# A nanobody against a therian CARD domain-containing protein

The starting design was a 121-residue nanobody modelled against a mostly helical surface of a CARD domain-containing protein from Theria.

Target sequence: MADNILRAKRKQFINSVGEGTINGLLDELLEKKVLNQEEMERIKLVNDTVMDKARDLCDSVTRKGPQASQILLTYICNEDVYLAGVLQLS

Starting design: EVQLLESGGGEVQPGGSLRLSCAASGFTFSDYAMHWYRQAPGKQREWVSTISRGGNTFYASSVKGRFTISRDNAKNTLYLQMSSLRAEDTAVYYCAKLNPALLFSENNKYWGQGTLVTVKP

Predicted complex (target, then binder):
């Protein structure tokens, strides 16, 4: 299940993701209705550091279950090929 | 259904150039990274190049500086411009895209039929 995989990769994601990919994920997850506008704005604007944004994003998507987590992981594989390699996704 | 159709292969002399195309259908092309792989006779299929959905490009060390991957999202088409071709580039070339349902499987991609590139000795 994709949420179990995201949970297992949590530390690597937080330590390796860049702000550009976080912003792209927020836009994708909003478009795919995984996040609503309030959730996206909280993650983007309330967290001070890239790592805190990554933590909030990862945990929020993981809590939403396997379909939401698969959308996040699929975006990474298609947009951030370097991060996908770090996470051993493709 | 996902369909990938490679074209542009053929015979070429060492040092020559070819441009491969891959016509894609059955999915939102602009949402996916696209890949080129190749398989020489008697060898395992090997990764050649990737272009991300945002247009960032990546190359195997054996082709870096000689091959250029590109995409045209309006035409749903992936390209591979090959130059300075060598005998070791002789292979069937495949385009590929991720199958997200199989994200962690070794068979996690859709493949085209391939197009043969032959570099004469």
């Amino acid at each position: 299940m994709a949420d179990n995989i995201l949970r297992a990769k949590r530390k690597q994601f937080i330590n390796s993701v860049g702000e550009g990919t976080i912003n792209g994920l927020l836009d994708e997850l909003l478009e795919k209705k995984v996040l609503n506008q309030e959730e996206m704005e909280r993650i983007k604007l309330v967290n001070d550091t890239v790592m805190d944004k990554a933590r909030d994003l990862c945990d929020s998507v993981t809590r939403k279950g396997p379909q939401a987590s698969q959308i996040l992981l699929t975006y990474i594989c298609n947009e951030d090929v370097y991060l996908a390699g770090v996470l051993q996704l493709s | 259904e996902v369909q990938l159709l490679e074209s542009g292969g053929g015979e070429v002399q060492p040092g020559g150039s070819l441009r491969l195309s891959c016509a894609a259908s059955g999915f939102t092309f602009s949402d996916y990274a696209m890949h080129w792989y190749r398989q020489a006779p008697g060898k395992q299929r090997e990764w050649v190049s990737t272009i991300s959905r945002g247009g960032n490009t990546f190359y195997a060390s054996s082709v870096k500086g000689r091959f250029t991957i590109s995409r045209d999202n309006a035409k749903n088409t992936l390209y591979l411009q090959m130059s300075s071709l060598r005998a070791e580039d002789t292979a069937v070339y495949y385009c590929a895209k991720l199958n997200p349902a199989l994200l962690f499987s070794e068979n996690n991609k859709y493949w085209g039929q391939g197009t043969l590139v032959t570099v004469k000795p």

Numbering runs sequentially along each chain, without an antibody scheme. CDR1 sat on target N78, CDR2 gathered around target E79 and reached E28, and CDR3 laid hydrophobic side chains against target I5, L73, C77 and L89. All structures were predicted, and the binding outcomes were computed from their interfaces, not measured. Each mutant was compared with the parent sequence, the best binder up to that point.

## 1. Positions 33 and 98

The first mutant combined A to G at position 33 with L to V at position 98. A33 had touched target N78 and made a backbone hydrogen bond to it, while L98 lay against target C77. Predicted binding was much weaker, with no reliable pose. Both side chains shrank, so lost packing was a plausible cause.

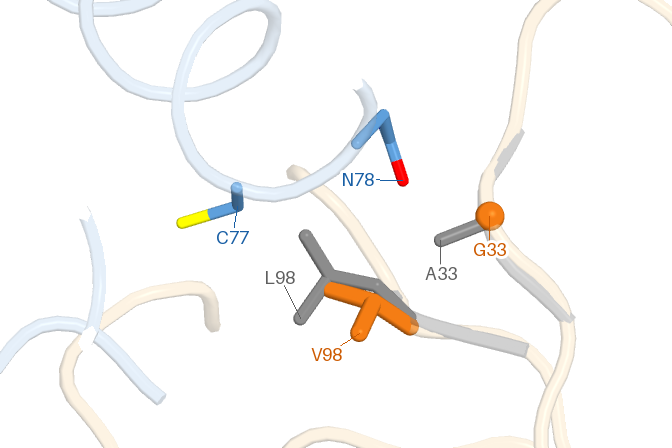
A to G at position 33 and L to V at position 98, overlaid on the parent pose near target C77 and N78 (old side chains gray, new orange, target blue). Here and below, any dashes link polar atoms that lie close in one sampled model; the text goes by what most predictions agree on, which may be fewer bonds.

## 2. Positions 52 and 108

S to L at position 52 came with N to I at position 108. S52 had rested on target E79, and N108 grazed target L89 and S90. The pair was predicted to be very harmful. No dependable complex emerged, perhaps because leucine crowded target E79, though either substitution could have been responsible.

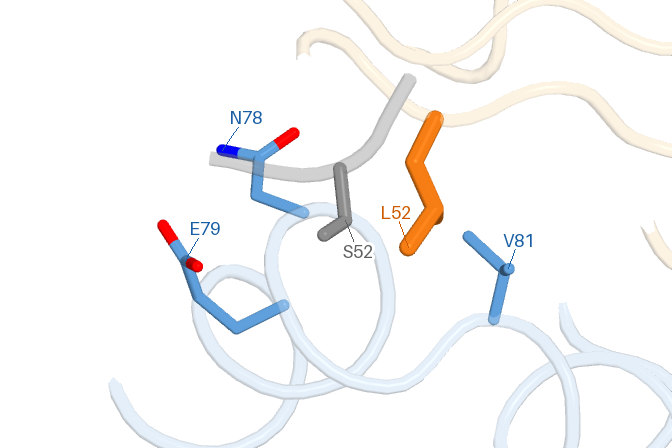
S to L at position 52, with target N78, E79 and V81.

## 3. Position 54

G to S at position 54 altered a residue whose backbone hydrogen-bonded to target E79. Predicted binding was stronger, and S54 entered the parent sequence. Serine kept the backbone bond and also engaged the carboxylate with its hydroxyl, which apparently outweighed losing the salt bridge from binder R53 to target E79.

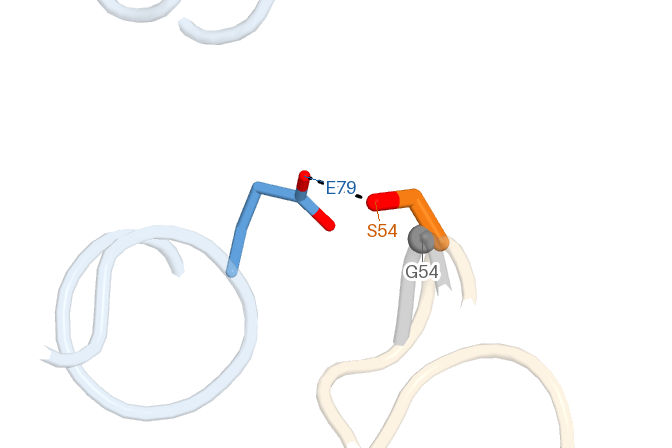
G to S at position 54, with target E79.

## 4. Positions 32 and 52

Y to F at position 32 and S to Y at position 52 changed residues that had touched target N78 and E79, respectively. By the model, this mutant was far less likely to bind and had no convincing placement. Bulk at 52 was again a suspect, although losing the Y32 hydroxyl may have contributed.

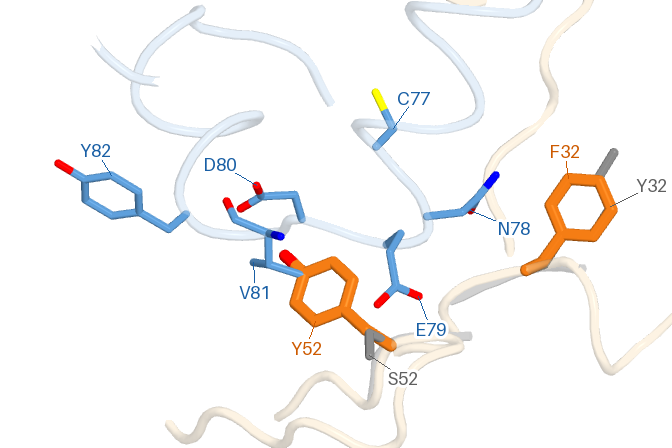
Y to F at position 32 and S to Y at position 52, overlaid on the parent pose near target C77 through Y82.

## 5. Position 104

F to G at position 104 removed a ring that lay against target A2, I5 and L73. The substitution was predicted to be very helpful and was carried forward. G104 only brushed target I5, but binder L98 and P100 both gained contact with target T74, and P100 traded its backbone hydrogen bond to target Q70 for packing. Removing the ring may have let CDR3 settle more closely against that helix.

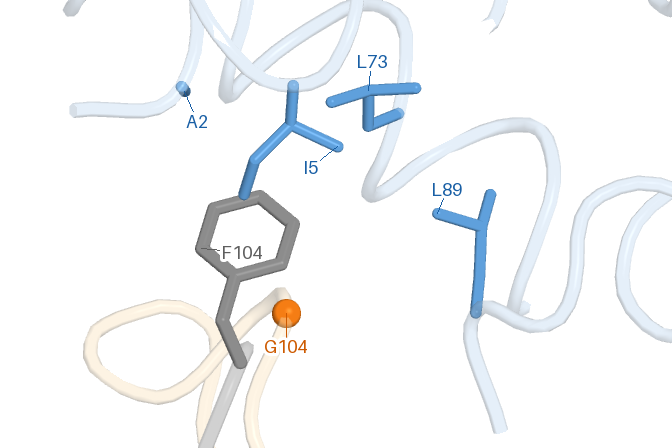
F to G at position 104, with target A2, I5, L73 and L89.

## 6. Position 100

P to H at position 100 replaced the proline resting on target Q70 and T74. Predicted binding was weaker, so proline stayed. Histidine still touched target T74 and made a backbone hydrogen bond to Q70. However, binder Y32 left target N78, binder R53 left target Y75, and binder S54 lost its backbone bond to target E79, suggesting a shift across all three loops.

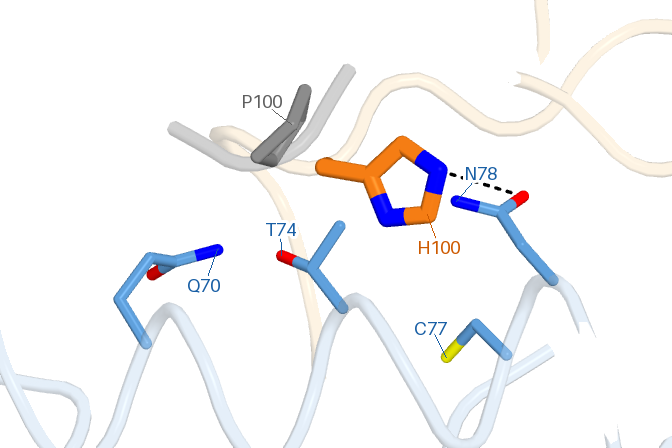
P to H at position 100, with target Q70, T74, C77 and N78.

## 7. Position 103

L to H at position 103 exchanged the leucine that met target L73. The model rated this very harmful and could not place the nanobody reliably. A polar imidazole probably suited this hydrophobic patch poorly.

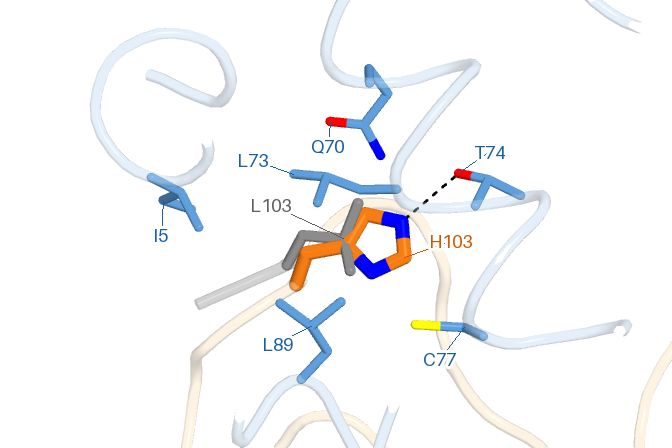
L to H at position 103, near target I5, L73, T74 and L89.

## 8. Positions 33 and 100

A to S at position 33 accompanied P to Y at position 100. A33 had sat on target N78, and P100 on target Q70 and T74. Predicted binding was much weaker. Both new side chains hydrogen-bonded to target N78, and serine also bonded to the backbone of target C77. Meanwhile, binder S54 lost its backbone bond to target E79, and binder L98 left target T74. The new bonds may have come at the expense of overall fit.

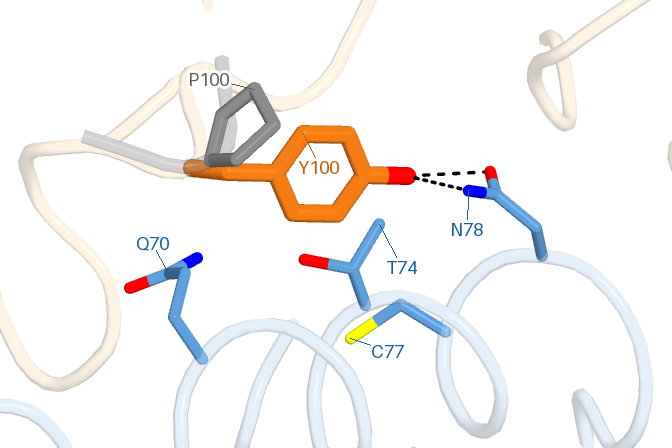
P to Y at position 100, with target Q70, T74, C77 and N78.

## 9. Positions 52 and 109

S to L at position 52 was paired with K to S at position 109. S52 had contacted target E79, whereas K109 only skimmed target S90. The mutant was far less likely to bind, by the model, and lacked a trustworthy pose. This added to the suspicion against bulk at 52 without isolating it.

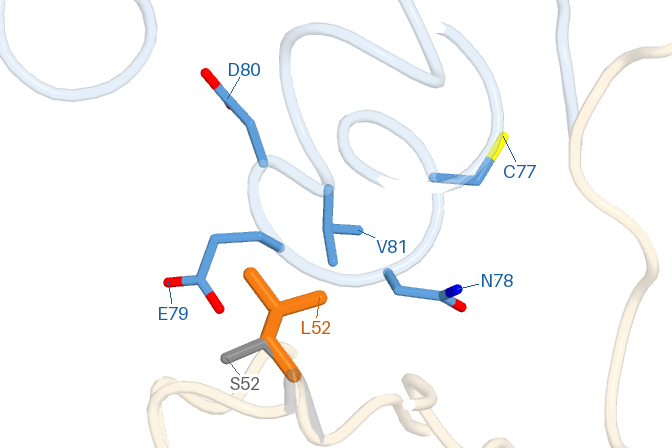
S to L at position 52, overlaid on the parent pose near target C77 through V81.

## 10. Position 98

L to G at position 98 removed the side chain spanning target T74 and C77. This was predicted to be very harmful, leaving no well-defined complex. The leucine probably filled space against the helix, and glycine may also have loosened CDR3.

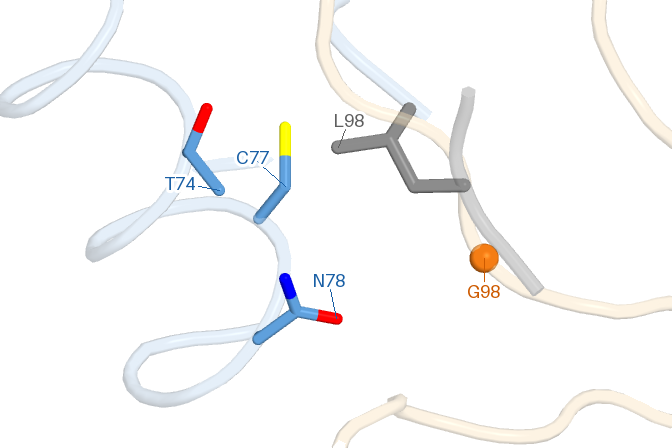
L to G at position 98, with target T74, C77 and N78.

## 11. Position 54

S to R at position 54 replaced the serine hydrogen-bonded to target E79. Much weaker binding was predicted. Arginine bonded to target Y75 and merely lay against E79. Binder R53 regained its salt bridge to target E79 but left Y75, and binder L98 left target T74. Extra positive charge apparently could not replace serine's short hydrogen bonds.

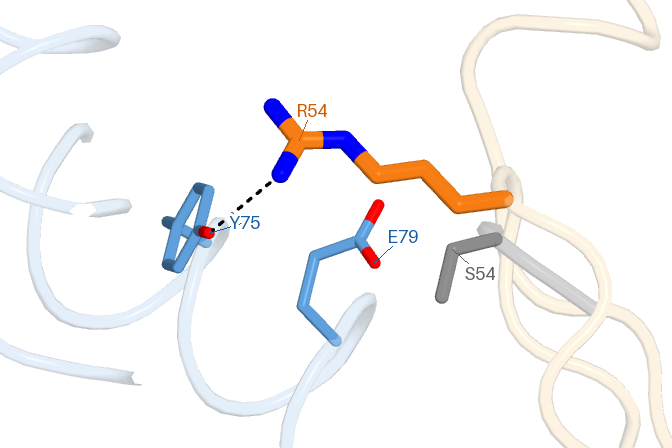
S to R at position 54, with target Y75 and E79.

## 12. Position 54

S to I at position 54 swapped the same partner of target E79 for a branched hydrocarbon. The model found binding far less likely and gave no credible pose. Isoleucine has no side-chain donor for a carboxylate and may also have crowded the turn.

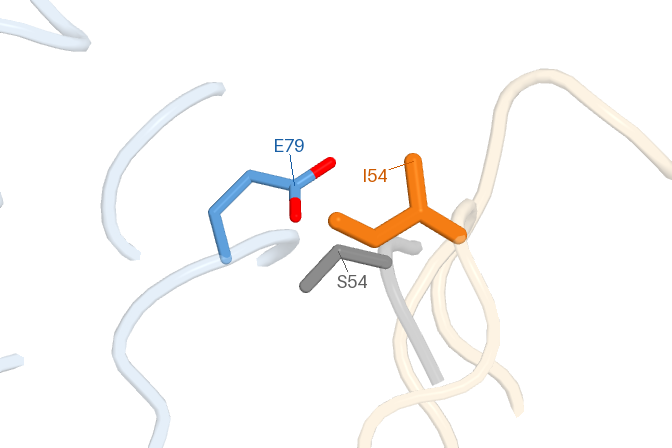
S to I at position 54, with target E79.

## 13. Positions 53 and 108

R to K at position 53 came with N to F at position 108. R53 had formed a salt bridge with target E28 and lain along Y75, N78 and E79. By now, binder N108 hydrogen-bonded to the backbone of target L89. Together the substitutions were predicted to be very harmful, and the pose became uncertain. Lysine's shorter reach or the loss of the asparagine amide could each have explained this.

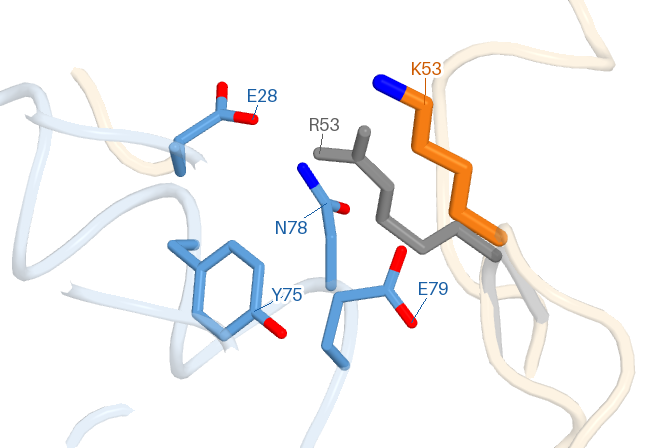
R to K at position 53, with target E28, Y75, N78 and E79.

## 14. Position 54

S to N at position 54 put an amide where the hydroxyl had bonded to target E79. Predicted binding was weaker, and serine remained. Asparagine hydrogen-bonded to that glutamate through its side chain but lost the backbone bond. Binder R53 regained its salt bridge there, while binder L98 left target T74. The larger donor seemed to fit less neatly.

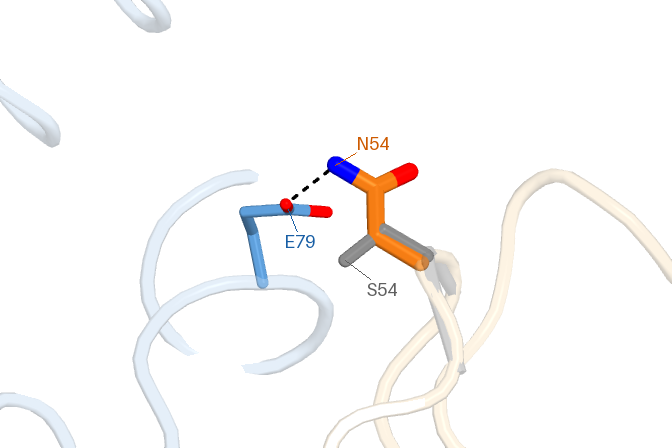
S to N at position 54, with target E79.

## 15. Positions 52 and 103

S to T at position 52 and L to I at position 103 changed residues touching target E79 and L73, respectively. The pair was predicted to be helpful, and both were kept. Threonine held the same contact, isoleucine reached target T74 and L89 as well as L73, and binder D31 gained a salt bridge with target K32. Broader hydrophobic packing may have helped, but neither substitution was tested alone.

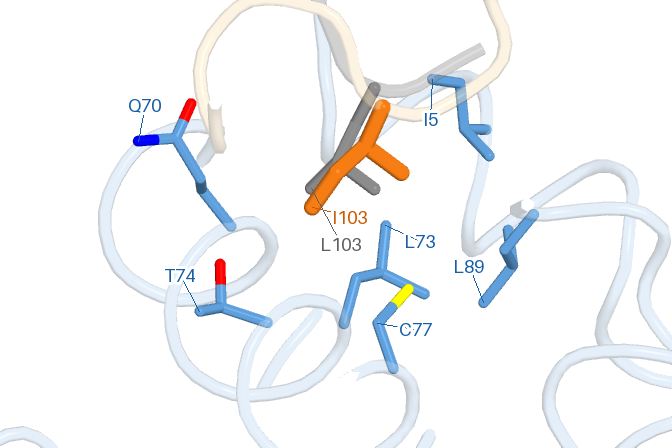
L to I at position 103, near target I5, L73, T74 and L89.

## 16. Positions 53 and 58

R to Q at position 53 was combined with F to G at position 58. R53 had engaged target E28, Y75, N78 and E79, and F58 covered target V81. Predicted binding was much weaker. Glutamine kept only the backbone bond to target N78, and glycine made no lasting contact. A new backbone bond from binder D31 to target N78 apparently could not offset the lost salt bridge and packing.

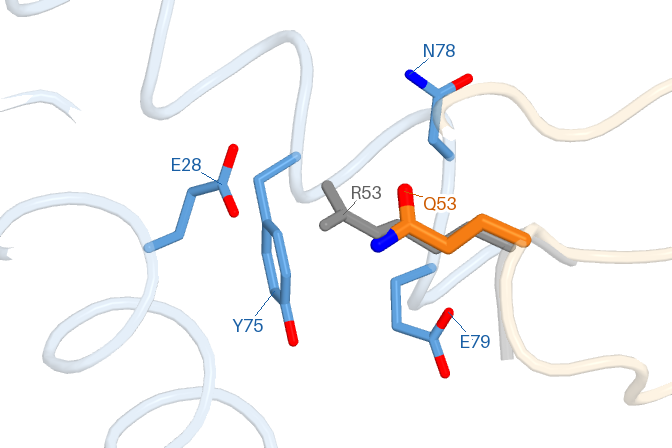
R to Q at position 53, with target E28, Y75, N78 and E79.

## The resulting design

Mutant 15 was the best overall, carrying T52, S54, I103 and G104. Its interface was confidently modelled, and its predicted binding was much stronger than the starting design's.

Final sequence: EVQLLESGGGEVQPGGSLRLSCAASGFTFSDYAMHWYRQAPGKQREWVSTITRSGNTFYASSVKGRFTISRDNAKNTLYLQMSSLRAEDTAVYYCAKLNPALIGSENNKYWGQGTLVTVKP

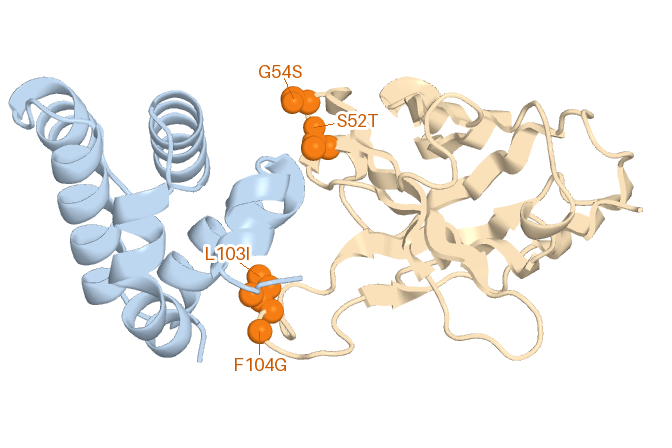
The whole final complex, with the target pale blue, the binder pale orange and side chains that differ from the start as orange spheres.

## What this target wants from a binder

Around target N78 and E79, the predictions favored a close fit by small residues: alanine at binder position 33, serine or threonine at 52, and serine at 54. Binder R53 linked this region to target E28, with binder D31, Y32 and F58 contacting target K32, N78 and V81, respectively. The evidence for 33, 52 and 53 came only from paired substitutions.

Along target Q70, L73, T74, C77 and L89, the model favored aliphatic packing from binder L98, P100 and I103, with glycine preferred over phenylalanine at 104. Binder N108 added a hydrogen bond to the backbone of target L89.

The predictions argued against larger side chains at 54, probably against bulk at 52, and against glycine at 98 or histidine at 100 or 103. They gave no reason to pursue a salt bridge from binder R53 to target E79, since every mutant that restored it was predicted to bind more weakly than its parent.